# A nanobody against a Pseudoalteromonas HPt domain-containing protein

A glutamate sits among leucines and valines on the helical face of this target, an HPt domain-containing protein from Pseudoalteromonas. The binder is a 119-residue nanobody. All structures and binding effects described here are computed predictions, not experimental findings.

Target sequence: MFNPNTIQQLKDDVGVDVLTQLMQVFLTESTKLVEQLTAKSVQQSEIERLAHSLKSCARSYGADQLADIAADIENAAKSSPELAIIESKISLLSEVHKKTLNSLPKLN

Starting nanobody: EVQLVESGGGLVKPGGSLRLSCAASGFTFDGANMFWFRQAPGKEREFVSAINSFGQTNYADSVKGRFTISRDNAKNSLYLQMNSLRAEDTAVYYCVTLRHDSSSTKFYWGQGTLVTVSS

This is the structural model for those sequences.
Amino acid sequence: MFNPNTIQQLKDDVGVDVLTQLMQVFLTESTKLVEQLTAKSVQQSEIERLAHSLKSCARSYGADQLADIAADIENAAKSSPELAIIESKISLLSEVHKKTLNSLPKLN
Amino acid sequence: EVQLVESGGGLVKPGGSLRLSCAASGFTFDGANMFWFRQAPGKEREFVSAINSFGQTNYADSVKGRFTISRDNAKNSLYLQMNSLRAEDTAVYYCVTLRHDSSSTKFYWGQGTLVTVSS
Repeated sequence: MFNPNTIQQLKDDVGVDVLTQLMQVFLTESTKLVEQLTAKSVQQSEIERLAHSLKSCARSYGADQLADIAADIENAAKSSPELAIIESKISLLSEVHKKTLNSLPKLN
Repeated sequence: EVQLVESGGGLVKPGGSLRLSCAASGFTFDGANMFWFRQAPGKEREFVSAINSFGQTNYADSVKGRFTISRDNAKNSLYLQMNSLRAEDTAVYYCVTLRHDSSSTKFYWGQGTLVTVSS
């Protein structure tokens, strides 16, 4: 769920207590991005931008599996496939995001 | 190259207010998580506040209700409004971002701006 090398580097840079606070920033931002991507009202024109943001956010905090799914969604949106294809990739996003958030307590 | 330049520090009496600014360059500011950290003399750096790309904010308990982080993406600028200042707020304040490039995740720090709260 989290890349151990990235987590160790963040711990080395700012310490465990600050990292815990930074993970709240990640939790808040990633949750909002997933909510927007999974909203029934999401506009197809927004999906590439939102997926790009989620990929960048997740990668910065070491959530590599979440970042990889976001990259897949971004690439699908760039190829302009039908929304149904993009929606199938988005359905994988919710599961990976839940797994990622469930692993947050284990970083301490 | 990432550059973060803080300004707006100075001497202020307890109970006073101060607004810090940070000019950012060398990266895509509007997609970045931005932070304020501070370091008091003889102490470790501590987290003050964060603002994400959606404008959602987070604060250390010691500053909640007194400090407000904000951003202006058109100006590539980060701000910290500090109200009801106390002697324990005396520190060098740093503008900070976290970026993942092709090889690693790194914190980028400004040079800092000194805030002194004294009678």

Numbering runs sequentially along each chain and follows no antibody scheme. The glutamate, target E29, initially meets binder N33 of CDR1 and N52, S53 and F54 of CDR2. Binder F35, F37 and F47 cover target V18, Q21 and L22, while CDR3 reaches from target L10 to S60 and Y61. Every mutation is in the binder, and each mutant is compared with its parent, the best design up to that point.

## CDR3 and the flanking loops

The F107R mutant is predicted to bind far more weakly than the parent. Binder F107 lies against target L10, D13, V14 and L22, a mostly nonpolar patch. The mutant cannot be placed reliably, but the cost of burying a charge there plausibly outweighs any attraction to D13. F107 stays.

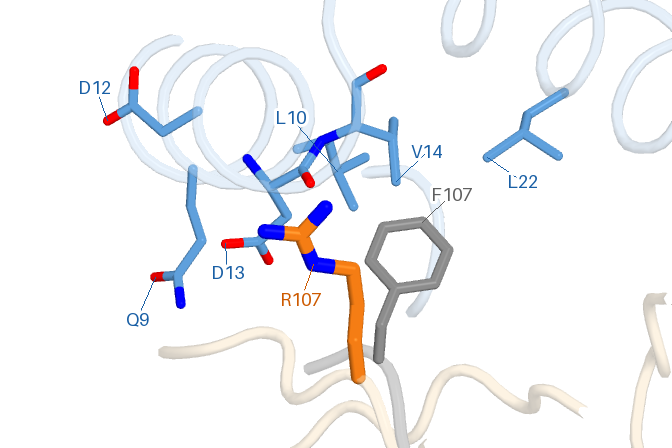
F107R laid onto the parent's pose near target L10, D13, V14 and L22, with the old side chain gray, the new one orange and target residues blue. Dashes in these pictures mark polar contacts in a single prediction; some don't hold up in repeat predictions, and the text doesn't count them.

For N52Y, we'd expect binding on par with the parent's. Tyrosine rests against target E29 as asparagine does. Elsewhere, binder R45 picks up target V14, V18 and Q21 while binder F47 leaves target L22, with no apparent net benefit. The mutation is not kept.

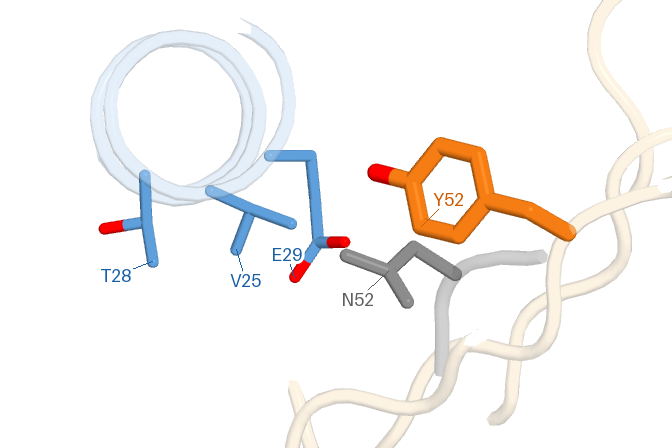
N52Y beside target V25, T28 and E29.

Should the binder carry A50M and F107Y, its predicted affinity holds steady. Binder A50 only grazes target V25, whereas methionine reaches both V25 and E29. Tyrosine preserves the ring's nonpolar contacts and hydrogen bonds to target Y61 and, through its backbone, D13. A richer set of contacts need not mean a better design, and the parent stands.

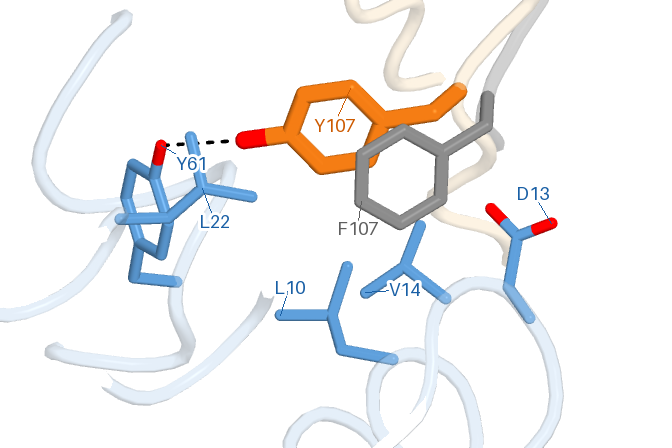
F107Y among target L10, D13, V14, L22 and Y61.

Per the predictions, F107L appears neutral. Leucine holds target L10 and V14 but gives up D13 and L22, suggesting that a smaller nonpolar side chain can stand in for the aromatic ring. It is not carried forward.

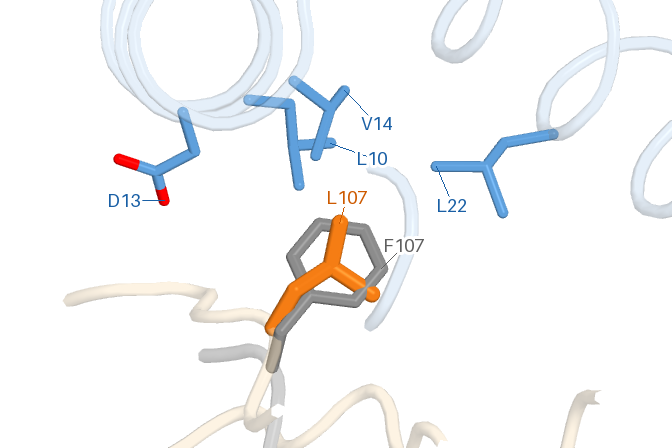
F107L with target L10, D13, V14 and L22.

In silico, N33M with T105Y should lower affinity. Methionine trades hydrogen bonds to target E29 and Y61 for packing against those residues, V25 and C57. Tyrosine abandons threonine's bond to the target S60 backbone and engages T6, Q9, L10 and D13 instead. Losing the original polar contacts at either position could explain the decline, and both mutations are dropped.

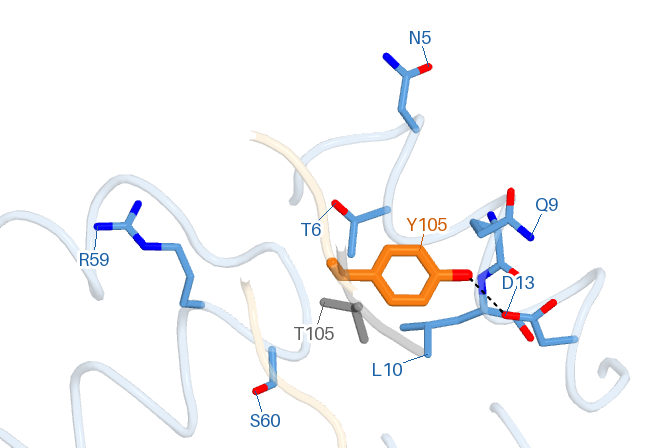
T105Y near target T6, Q9, L10, D13 and S60.

Set against the parent, the mutant with L98K and T105I binds far more weakly in the model and has no dependable bound structure. Lysine brings a charge to where leucine meets target L10, S60 and Y61. Isoleucine lacks the hydroxyl with which threonine bonds to the S60 backbone. Either could be responsible, and neither is kept.

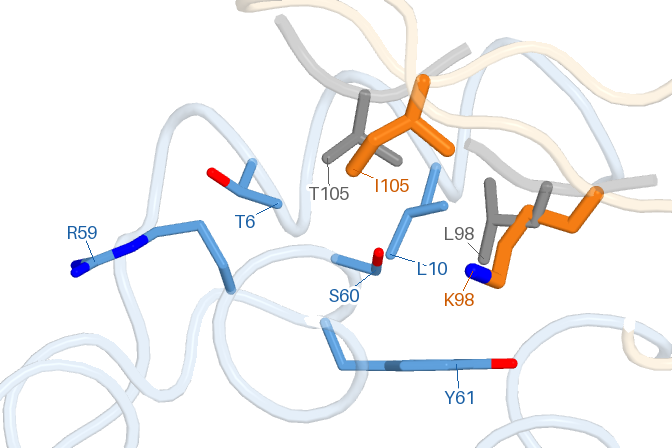
L98K and T105I with target L10, R59, S60 and Y61.

For A50M with T105S, we'd expect much stronger binding than the parent's. Methionine again spans target V25 and E29. Serine keeps the bond to the target S60 backbone, touches L10 and uses its own backbone to bond to Q9. Binder R45 and F47 also gain backbone hydrogen bonds to target Q21.

Shedding threonine's methyl may let CDR3 settle while methionine fills a gap. A50M gives no gain alongside F107Y, but neither of the present mutations is tested alone, so the credit belongs to the pair. This mutant becomes the parent.

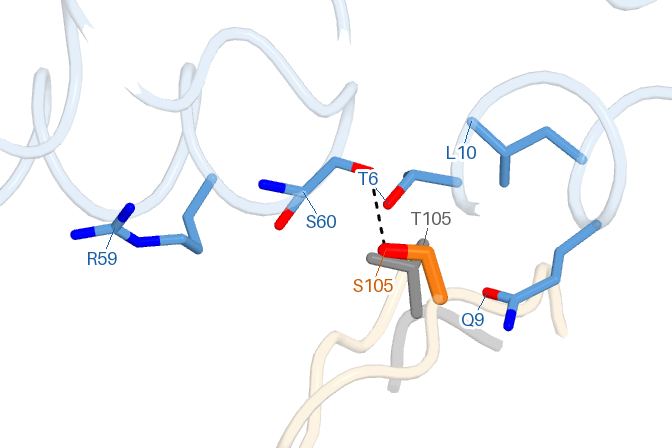
T105S among target Q9, L10, R59 and S60.

With F35Q and S105L, the binder's predicted affinity falls sharply, and its placement becomes uncertain. Glutamine puts a polar amide where phenylalanine covers target L22, and leucine removes the hydroxyl that bonds to the target S60 backbone. Both look like chemical mismatches, though their effects cannot be separated. The parent is unchanged.

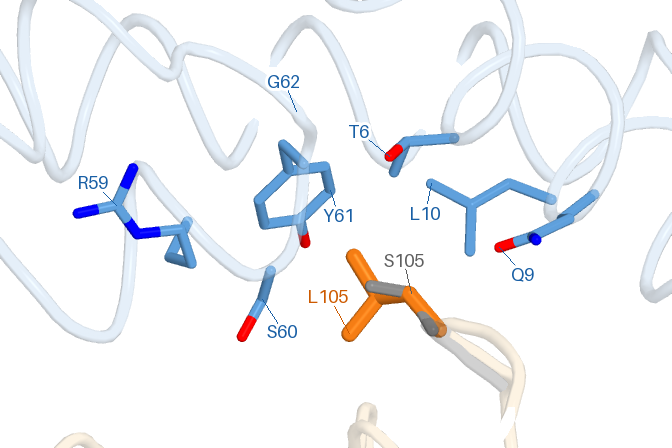
S105L laid onto the parent's pose near target Q9, L10, S60 and Y61.

## CDR1 and CDR2 around target E29

Per the predictions, F54L appears to boost binding. In the current parent, binder F54 has left its starting position and lies on target R49, L50 and S53. Leucine touches the same residues, so the contacts alone do not explain the gain. A smaller, branched side chain may simply fit this helical surface better. F54L joins the parent.

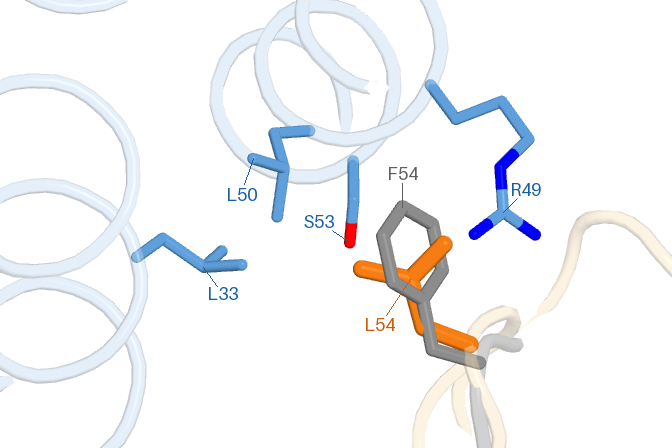
F54L beside target L33, R49, L50 and S53.

In silico, G31M should not alter affinity. Glycine only brushes target S56, while methionine reaches target H52, and binder N33 regains a hydrogen bond to target E29. The new packing is probably too peripheral to matter, and G31 remains.

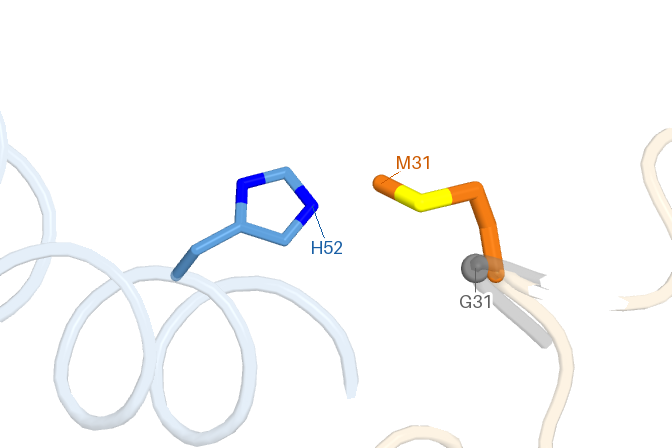
G31M next to target H52.

Compared with the parent, the N52L mutant is predicted to bind far more weakly. Binder N52 now hydrogen bonds to target E29 as well as resting against it. Leucine, similar in size but unable to donate that bond, contacts target L33 instead. Binder N58 takes up E29 without rescuing the mutant, which suggests that a polar partner matters at position 52 in particular. N52 stays.

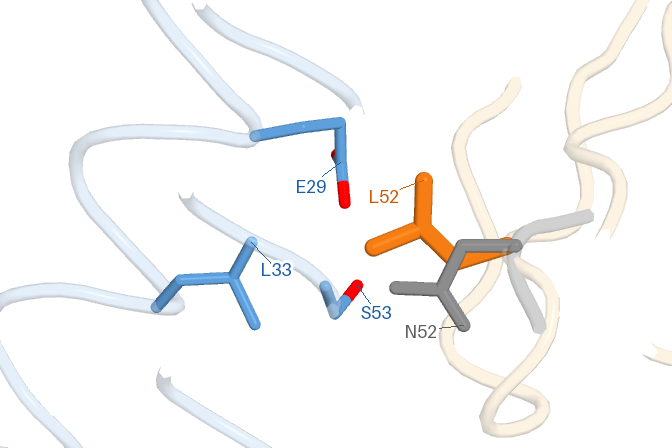
N52L with target E29, L33 and S53.

For F35W with N58S, we'd expect binding to match the parent's. Tryptophan covers target L22 as phenylalanine does, and binder position 58 stays at the fringe of target T28. There seems to be room for a larger ring at position 35, but no evident reward. Neither mutation is retained.

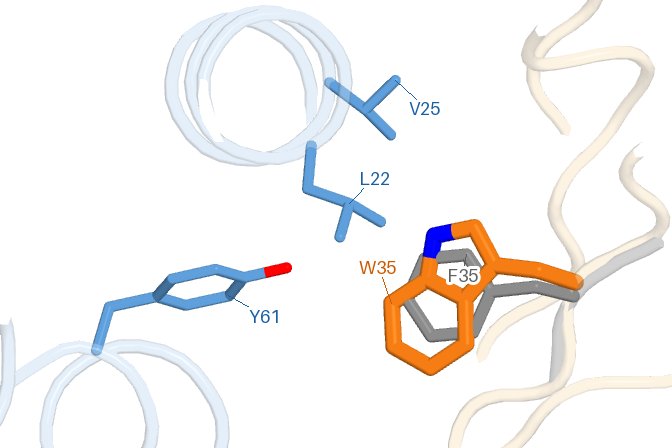
F35W near target L22, V25 and Y61.

## CDR3 along target Q9 to V14

Should the binder carry S104Y and F107T, its affinity is predicted to rise. Tyrosine lies against target Q9, which serine hardly reaches. Threonine gives up target L10 and L22 but keeps V14 and the backbone bond to D13, and adds a side-chain hydrogen bond to that aspartate. A small hydroxyl-bearing residue plausibly suits this boundary between acidic and nonpolar surface. Either mutation could supply the gain, and both enter the parent.

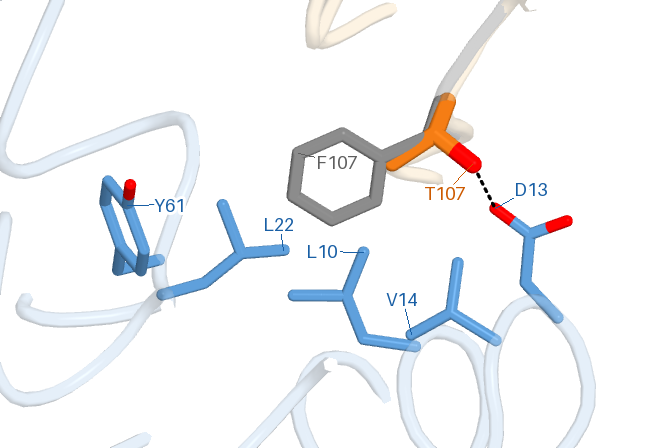
F107T among target L10, D13, V14, L22 and Y61.

## The loop edges and the surface from target E29 to S60

Per the model, T57V appears to leave binding unchanged. Binder position 57 bonds to target K32 through its backbone, which valine does too, so the threonine hydroxyl seems dispensable. The parent keeps T57.

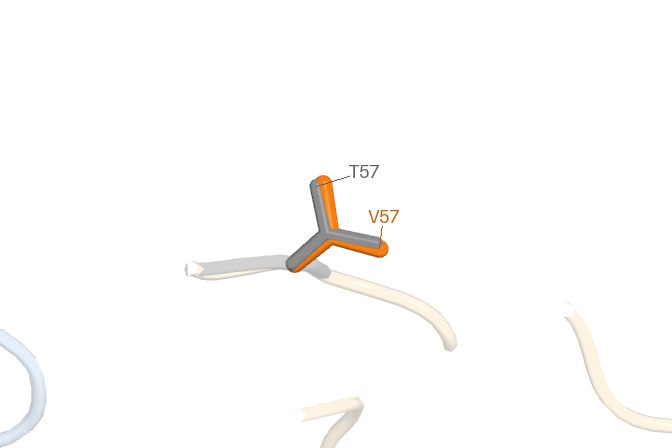
T57V, with no target residue close enough to draw.

In silico, N33W with L54Q should reduce affinity. Asparagine scarcely meets target C57, whereas tryptophan presses on E29 and C57 and bonds to target S53. Glutamine bonds to target R49 but loses leucine's packing on target S53. Meanwhile binder N52 loses its hold on E29, as if displaced by the large ring. That echoes N52L, although L54Q may contribute too. Both are discarded.

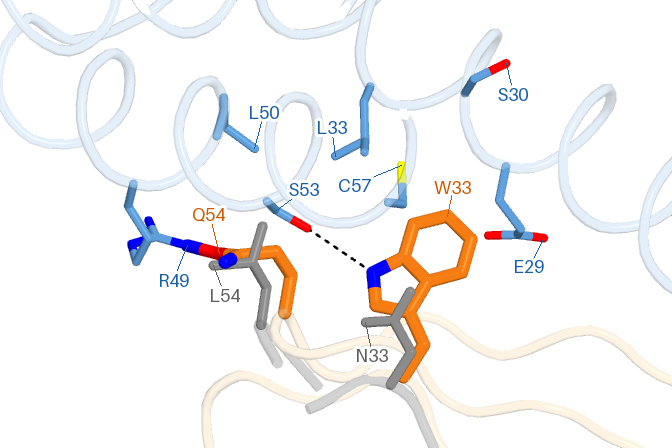
N33W and L54Q with target E29, R49, L50, S53 and C57.

The R99T mutant and the parent are predicted to bind alike. Both side chains merely skim target S60, so this position appears to contribute little despite lying between two contacting residues. R99 remains.

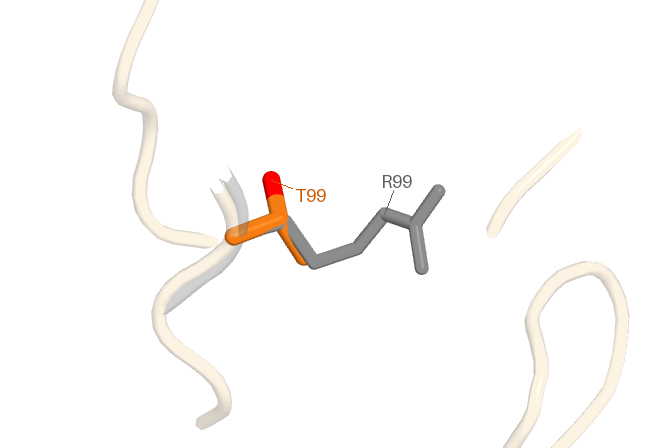
R99T, with no target residue within drawing range.

For N52Y with H100Q, we'd expect much weaker binding than the parent's. Tyrosine touches target E29 and C57 but loses the hydrogen bond to E29, while glutamine keeps target R59 and lets go of S60. Binder L54 also slips off target S53, and binder Q56 loses its bond to target Q36.

N52Y alone is neutral in the starting design, where N52 has no such bond to lose. The position may have become more demanding since then, but H100Q could also account for the drop. Neither is kept.

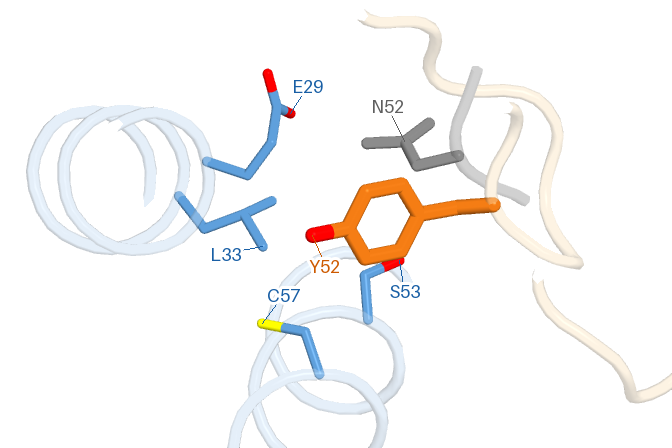
N52Y beside target E29, L33, S53 and C57.

## The CDR3 tip

Per the predictions, S103F appears neutral. Serine has no lasting contact with the target, and the mutant's bond to target Q9 comes from its backbone. The ring itself finds nothing to rest on, and S103 stays.

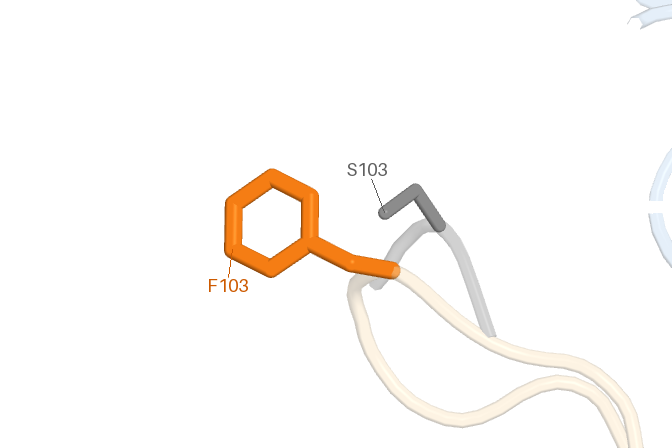
S103F, with no target residue near enough to show.

Should the binder carry S105W and T107N, its predicted affinity falls steeply, and no reliable complex emerges. Tryptophan removes the small hydroxyl that bonds to the target S60 backbone and may crowd the loop. Asparagine lacks the threonine methyl that probably suits target V14. The two effects are not isolated, and the parent stands.

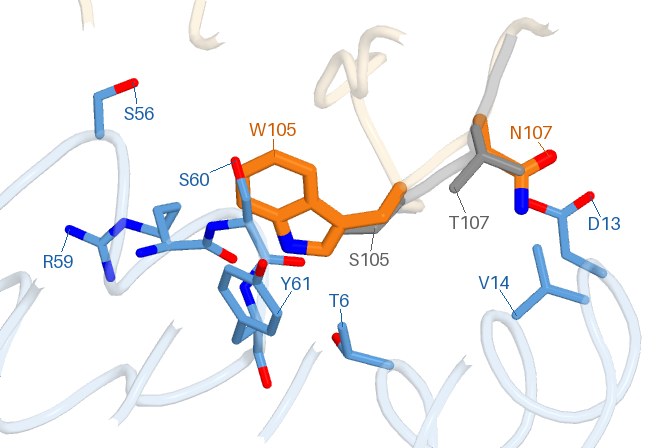
S105W and T107N laid onto the parent's pose near target D13, V14, R59, S60 and Y61.

## The whole interface

The best design carries A50M, F54L, S104Y, T105S and F107T. It is predicted to bind far better than the starting nanobody, and its interface is modelled with confidence.

Final nanobody: EVQLVESGGGLVKPGGSLRLSCAASGFTFDGANMFWFRQAPGKEREFVSMINSLGQTNYADSVKGRFTISRDNAKNSLYLQMNSLRAEDTAVYYCVTLRHDSSYSKTYWGQGTLVTVSS

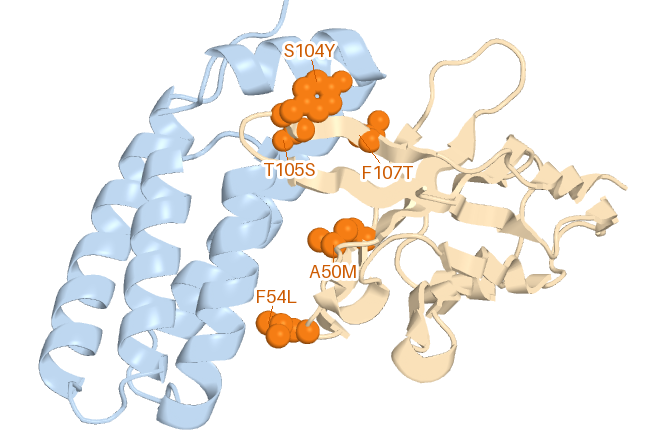
The final complex, with the target pale blue, the binder pale orange and side chains that differ from the start as orange spheres.

The predictions favor nonpolar cover over target V14, V18, L22 and V25, supplied by binder F35, F37, F47, M50 and W109, with compact polar residues on either side. In CDR2 they favor asparagine at 52 to bond with target E29, and leucine over phenylalanine at 54.

In CDR3 they favor a small hydroxyl-bearing residue at 105, serine in the best design, facing the target S60 backbone. Binder L98 and H100 sit against target R59 to Y61, and Y104 covers target Q9. Position 107 accepts phenylalanine, leucine or tyrosine, and threonine does well alongside Y104.

The clearest things to avoid are arginine at binder position 107 and leucine at 52. Every mutant with a larger residue than threonine at 105 also fares worse, though each carries a second mutation. The same caveat applies to lysine at 98, glutamine at 35, 54 or 100, and bulky residues at 33. The substitutions tried at 31, 57, 58, 99 and 103 leave predicted binding about where it is.